The starting design is a two-helix minibinder of 82 residues, aimed at a transcriptional regulator from Nitrospira, or possibly one domain of it.

Target: MEPIIPRDVGLFILKRIDSIAQLEAVLLLRQSPDTWWECKEVADRLYIPEKNCAPILAGLCGQGLLVCVNEQTKPVYRYRPDTGDLREMVDRLAYYYSKHLVPVSNLVHAKARTRIEGFARAFDLTSEE

Starting design: MSVDEEEEEVLERFGRAGRMALLEAHFQFQLLNDIFGGEISPELRRAMIRLIILRILRDFKNIEDSAIEEIREIRRRRRRRR

Co-folded model of the target and the binder:
Amino acid sequence: MEPIIPRDVGLFILKRIDSIAQLEAVLLLRQSPDTWWECKEVADRLYIPEKNCAPILAGLCGQGLLVCVNEQTKPVYRYRPDTGDLREMVDRLAYYYSKHLVPVSNLVHAKARTRIEGFARAFDLTSEE
Amino acid sequence: MSVDEEEEEVLERFGRAGRMALLEAHFQFQLLNDIFGGEISPELRRAMIRLIILRILRDFKNIEDSAIEEIREIRRRRRRRR
Repeated sequence: MEPIIPRDVGLFILKRIDSIAQLEAVLLLRQSPDTWWECKEVADRLYIPEKNCAPILAGLCGQGLLVCVNEQTKPVYRYRPDTGDLREMVDRLAYYYSKHLVPVSNLVHAKARTRIEGFARAFDLTSEE
Repeated sequence: MSVDEEEEEVLERFGRAGRMALLEAHFQFQLLNDIFGGEISPELRRAMIRLIILRILRDFKNIEDSAIEEIREIRRRRRRRR
């Protein structure tokens, strides 16, 4: 069966997107690409604690998906993929997320799932060998 | 931003937060079924299901309370401005 999510989009998710909150953060800022956001504003819009949001935004900046500048000693963030290819990939991510919510979420959770499976095997929770 | 647009934005936030909470809960049910499903006691299975459900209810209650308070604040600002 052909994969519902194209291979290159799936690899992008596996490499770059570590959580649903991170995915929703980049797509939120993409909706208003000319707007500069403080961390608290993004956290409020996503209904997550600011302490959880700050590393998400910093990580997205480090990946070249957002730009971050200090405005009067407080960081502000805006959507600005470093390259046109990266911008196009995020556009495709948004499309496939909107069309195939659960398959995309499964890819987002794949690394955590693998880690949990390894933990379960180490404590003999799923294997009788 | 008009008041109607402010209220619509709050509703959009409520929907986004709900989607996030449900996707995380779905993942937790997948883990329970796929990794732990046949190997744990009925008592432990019930406890895990209960914890997932309680987390869902708490998340939705918190999202709802936050959204209602924001709508109330928007409407209080409207009344003060007249």

The binder's first helix makes nearly all the contacts, running from target R45 and Y47, past I20 and L101, and along the helix bearing H109 and R113. Its second helix touches target Y47. Every structure and binding change here is a computational prediction rather than an observation.

## Candidate 1: A17M and E24Q

Binder A17 rests against target Y47, and binder E24 hydrogen-bonds to target H109. What happens with A17M and E24Q together?

Result: Predicted affinity is far lower, and the binder cannot be placed reliably. Methionine may crowd Y47, or the neutral amide may suit H109 poorly; the pair cannot tell us which.

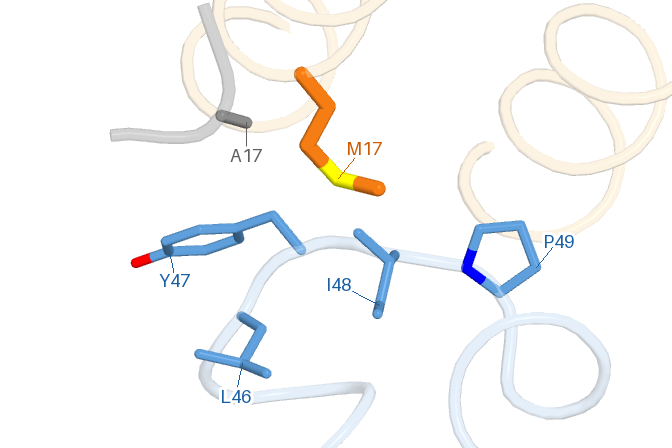
A17M near target L46 and Y47, with the old side chain gray, the new one orange and target residues blue. Dashes in these pictures mark polar contacts in a single prediction; a bond that most other predictions lack is treated as absent in the text.

## Candidate 2: E39Y and S66Q

Binder E39 touches target T126, close to the like-charged E128, while binder S66 touches target Y47. How do E39Y and S66Q fare?

Result: Predicted binding is improved. Y39 lies against target D124, and Q66 keeps the Y47 contact. Relief of charge repulsion could explain it, though neither mutation is tested alone. Both carry forward in what is now the current lead.

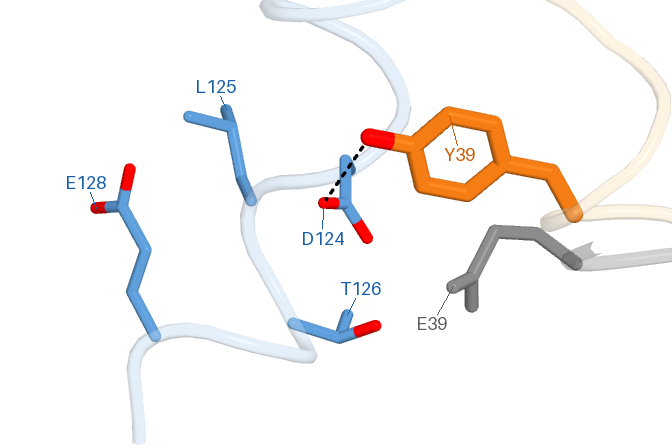
E39Y with target D124, T126 and E128.

## Candidate 3: E24L

In the current lead, binder E24 touches target I20 and hydrogen-bonds to H109. What does E24L do?

Result: It is predicted to diminish binding sharply, and no dependable pose emerges. Leucine cannot hydrogen-bond to the histidine, which probably matters more than any hydrophobic contact it might offer I20.

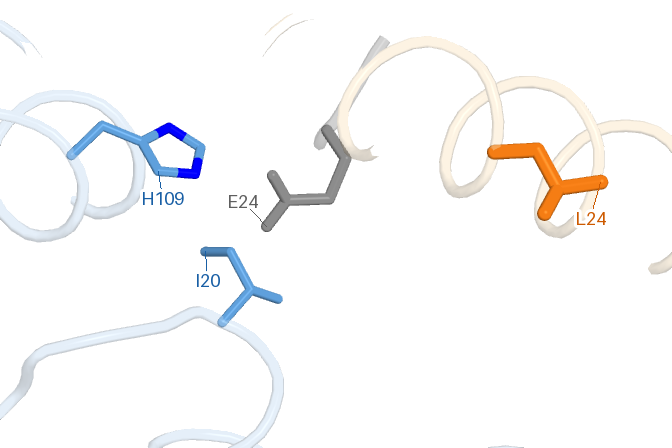
E24L laid onto the earlier pose, with target I20 and H109.

## Candidate 4: Q30H

Binder Q30 hydrogen-bonds to target N106. How does Q30H compare?

Result: It underperforms badly in silico. H30 makes no lasting contact and the binder shifts: its L11 meets target L101, its F60 and E64 reach Y47, and its E9 and R13 leave R45. The rigid ring apparently cannot reproduce the flexible amide's bond.

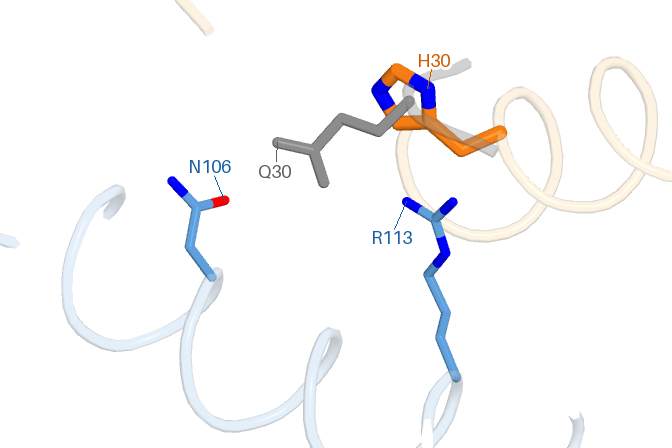
Q30H with target N106 and R113.

## Candidate 5: L23I and F36L

Binder L23 nestles among target I20, Y97, L101 and S105, and binder F36 leans on I116. What follows from L23I with F36L?

Result: Predicted affinity is lower. I23 loses S105 while keeping its other partners, and L36 no longer holds I116. Either the altered branching or the smaller side chain could loosen the packing.

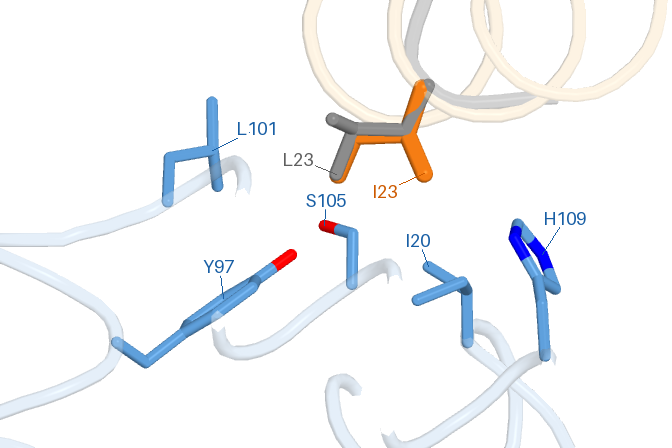
L23I with target I20, Y97, L101 and S105.

## Candidate 6: E24H

What if E24H puts histidine where the binder's glutamate contacts target I20 and H109?

Result: Predicted binding is greatly reduced, with H24 making no stable contact. Polarity alone seems insufficient; H109 may need the reach and negative charge of glutamate.

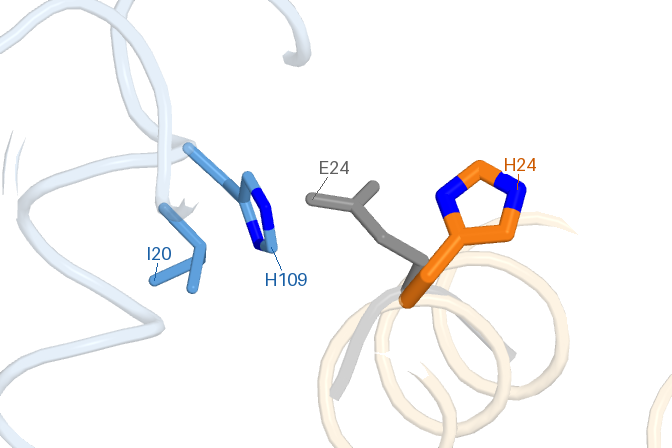
E24H with target I20 and H109.

## Candidate 7: R78H

Binder R78, on the second helix, has no consistent contact with the target. What is the effect of R78H?

Result: Predicted binding is essentially unchanged. H78 also stays clear of the target, which probably explains the indifference. The current lead keeps its arginine.

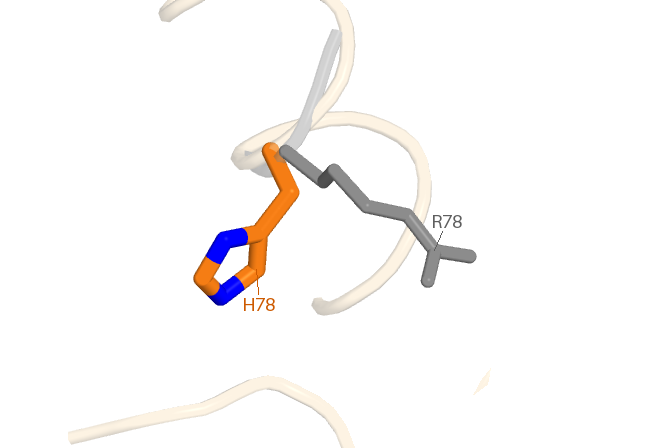
R78H, with no target residue near enough to draw.

## Candidate 8: F27L

Binder F27 lies against target H109, A112 and R113. How does F27L perform?

Result: Predicted affinity is much lower, and the binder's placement becomes uncertain. Leucine remains hydrophobic but probably cannot replace the flat ring's fit against histidine and arginine.

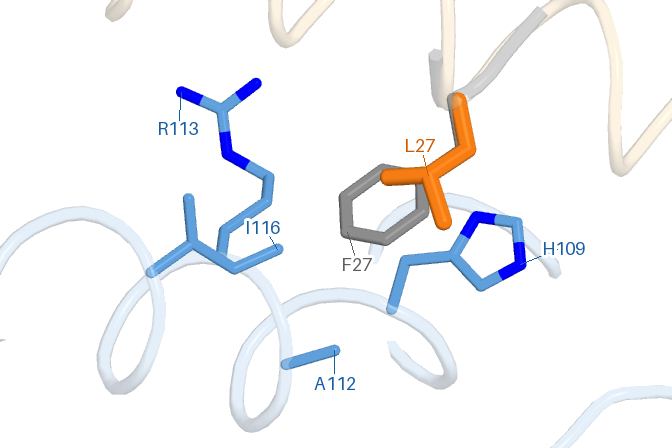
F27L with target H109, A112 and R113.

## Candidate 9: E24M and F27L

Binder E24 and F27 flank target H109, the first also touching I20 and the second A112 and R113. What comes of combining E24M with F27L?

Result: The pair underperforms severely in silico, without a reliable pose. F27L already does this alone, so methionine offers no rescue and its own effect is hidden.

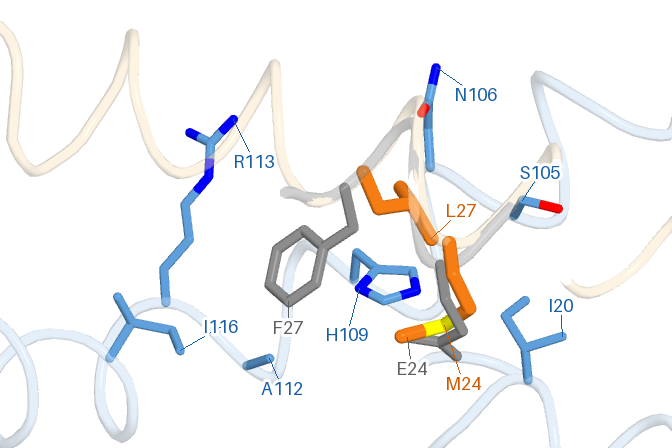
E24M and F27L with target I20, H109 and R113.

## Candidate 10: M20Q and F36M

Binder M20 reaches target I20, A21, E24 and L46, while binder F36 touches I116. What do M20Q and F36M do?

Result: They are predicted to diminish binding substantially. Q20 retains only I20, and M36 loses I116. Binder R13 gains a hydrogen bond to target Y47, but binder R16 stops packing against target E24. Lost hydrophobic contact at either mutated site is a plausible cause.

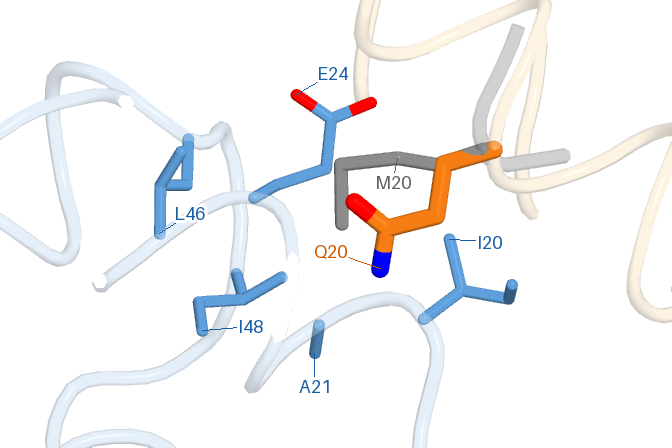
M20Q with target I20, A21, E24 and L46.

## Candidate 11: E9A and A17G

Binder E9 forms a salt bridge with target R45, and binder A17 touches Y47. How does the design respond to E9A plus A17G?

Result: Predicted binding is much reduced, and the model cannot settle on a pose. Alanine cannot form the salt bridge, while glycine removes a methyl group and tends to destabilize helices. Either could be responsible.

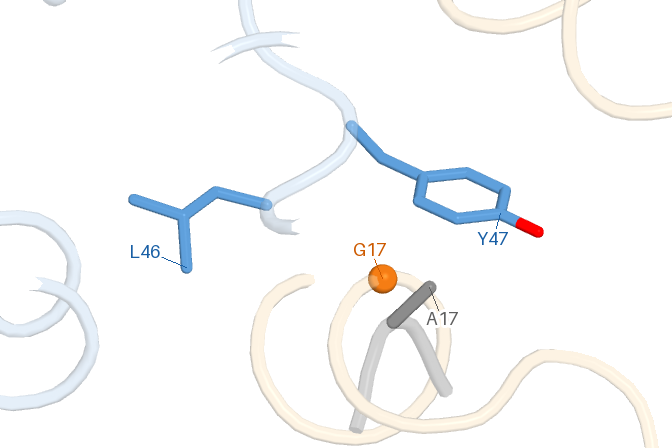
A17G with target L46 and Y47.

## Candidate 12: A17G and L23V

Binder A17 meets target Y47, and binder L23 sits among I20, Y97, L101 and S105. What about A17G with L23V?

Result: Predicted affinity is far lower, with no trustworthy pose. Both residues are smaller and less helix-friendly than those they replace, so packing, helix stability or both may suffer.

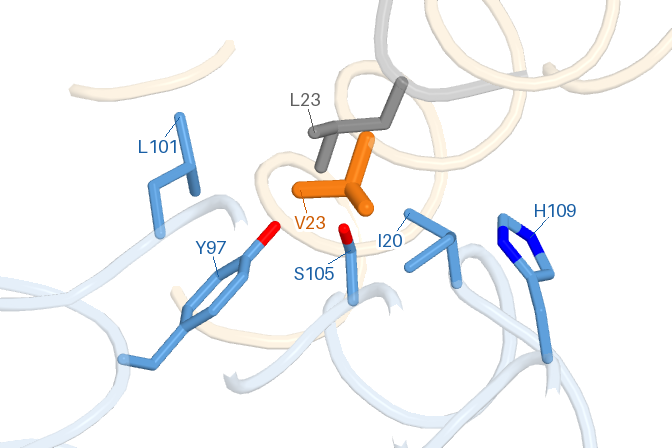
L23V laid onto the earlier pose, with target I20, Y97 and L101.

## Candidate 13: E9K and R16E

Binder E9 pairs with target R45, while binder R16 forms a salt bridge with target E24 and a hydrogen bond with Q31. What if E9K and R16E reverse both charges?

Result: This candidate underperforms by a wide margin in silico and has no well-defined placement. Each new residue would face a like charge, so repulsion is a likely cause, though their shares are unknown.

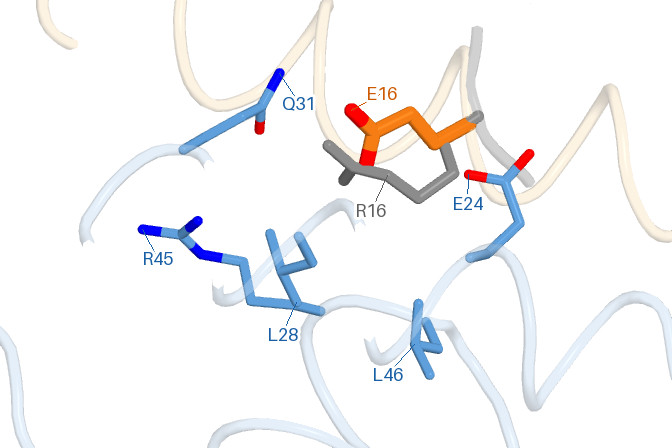
R16E laid onto the earlier pose, with target E24, Q31 and R45.

## Candidate 14: R16M and L23F

Binder R16 engages target E24 and Q31, and binder L23 occupies the patch around I20 and L101. How do R16M and L23F compare with the current lead?

Result: Predicted binding is heavily reduced, and the pose is unresolved. Methionine gives up arginine's polar bonds, and phenylalanine may be too bulky for the patch; the two effects are not separated.

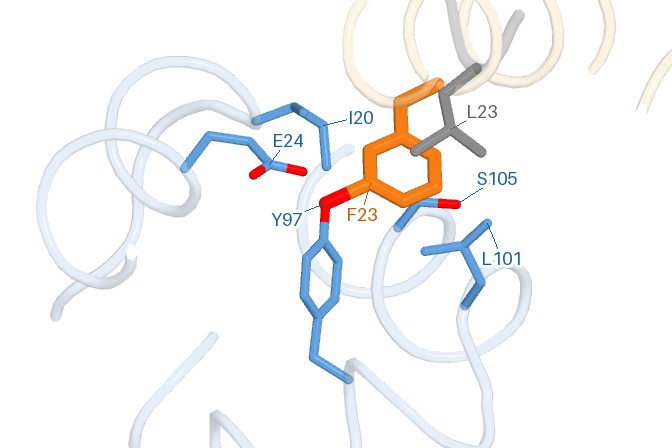
L23F with target I20, Y97 and L101.

## Candidate 15: L23N

Binder L23 contacts target I20, Y97, L101 and S105. What does L23N do alone?

Result: Predicted affinity is much lower, and no convincing pose is found. A short polar amide probably suits this largely hydrophobic patch poorly, which points to leucine itself being important.

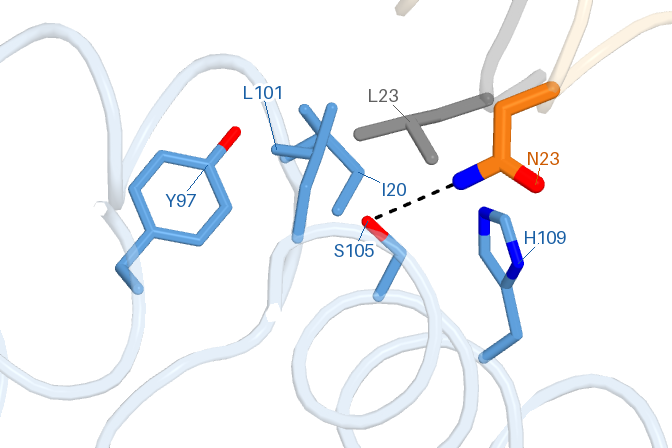
L23N with target I20, Y97, L101 and S105.

## Candidate 16: F27Y and I35F

Binder F27 touches target H109, A112 and R113, and binder I35 touches R113 and E117. What happens with F27Y and I35F?

Result: The pair is predicted to diminish binding greatly. Y27 keeps H109 and hydrogen-bonds to the R113 backbone, but loses A112. F35 meets target I116, E117 and A120. Binder F36 loses I116, while binder H26 gains target V102. The added bulk may disturb the fit, but the contacts do not clearly explain so large a drop.

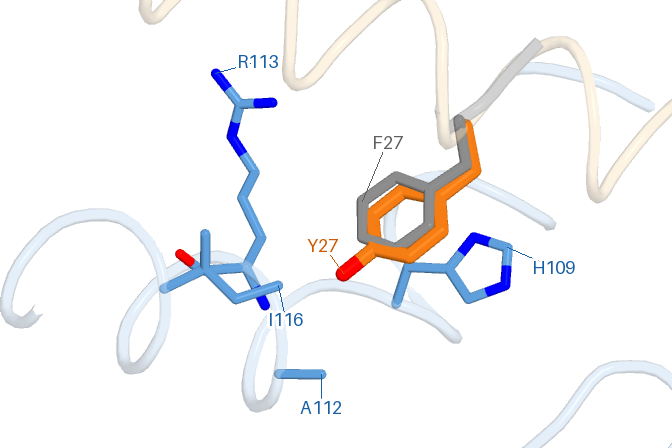
F27Y with target H109, A112 and R113.

## Candidate 17: R13D

Binder R13 lies against target Y47 and R45, near the latter's positive charge. How does R13D fare?

Result: It is predicted to boost binding greatly. D13 keeps both contacts and forms a salt bridge with R45, so turning repulsion into attraction is the likely reason. Binder R16 trades its salt bridge with target E24 for a hydrogen bond to the R45 backbone, despite approaching that positive side chain. The backbone of binder A67 bonds to Y47, and binder M20 loses L46. R13D joins E39Y and S66Q in the current lead.

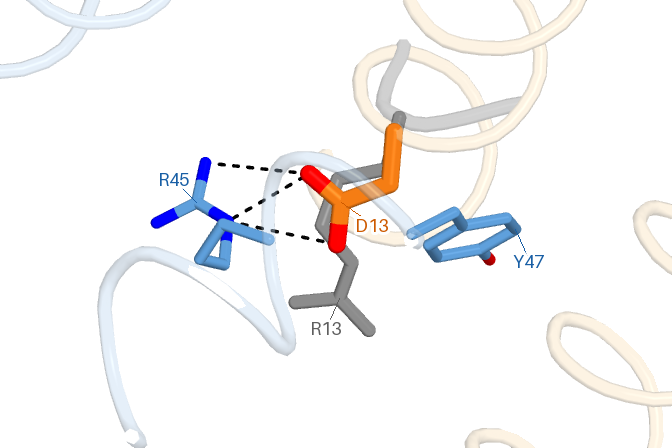
R13D with target R45 and Y47.

## Candidate 18: R16K

Binder R16 now touches target E24 and hydrogen-bonds to the R45 backbone. What does R16K, which keeps the charge, do?

Result: Predicted affinity is far lower. K16 bonds to target Q31 instead, and binder D13, A67 and E70 all lose contacts with Y47. Arginine's longer reach and branched hydrogen-bonding tip may hold this region together in a way that charge alone cannot.

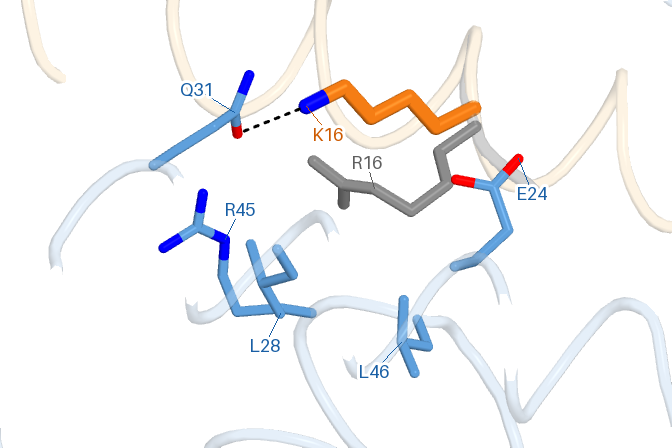
R16K with target E24, Q31 and R45.

## Candidate 19: E70W

Binder E70, on the second helix, touches target Y47 and hydrogen-bonds to it. What is the effect of E70W?

Result: It underperforms the current lead in silico. W70 lies against target D44 instead, and binder A67 loses its backbone bond to Y47, although binder R16 regains its salt bridge with target E24. The large ring probably disrupts the polar contacts around Y47.

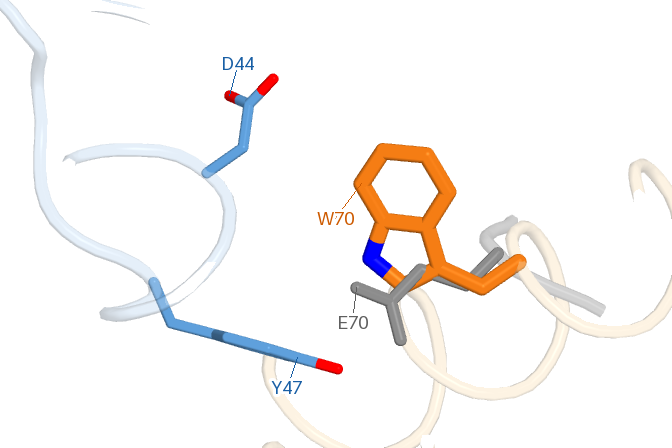
E70W with target D44 and Y47.

## The design and its target

The best design overall is candidate 17, carrying R13D, E39Y and S66Q. Its predicted affinity is far higher than the starting design's, and its interface is modelled with confidence.

Final design: MSVDEEEEEVLEDFGRAGRMALLEAHFQFQLLNDIFGGYISPELRRAMIRLIILRILRDFKNIEDQAIEEIREIRRRRRRRR

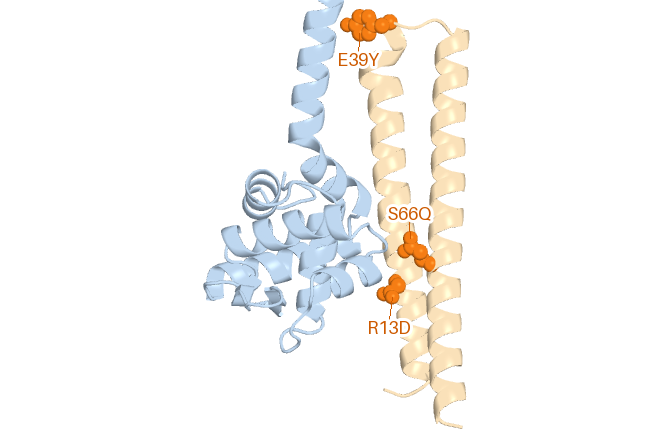
The final complex, with the target pale blue, the binder pale orange and the changed side chains as orange spheres.

The predictions favor a long helix with a hydrophobic middle and well-matched polar partners. Single mutations support aspartate at binder position 13 for target R45, arginine at 16 for the R45 backbone, leucine at 23 for the I20 and L101 patch, glutamate at 24 and phenylalanine at 27 around H109, glutamine at 30 for N106, and glutamate at 70 for Y47.

Paired mutations give weaker support to binder E9 beside target R45, a small A17 against Y47, hydrophobic M20 and F36 on I20 and I116, and the combination of Y39 and Q66.

The predictions argue against a positive charge at binder position 13, polar residues on the hydrophobic patch, and a bulky ring at 70. Even the conservative swaps R16K and F27L carry large predicted costs, so this target appears to want precise shape and hydrogen-bond geometry as well as complementary charge.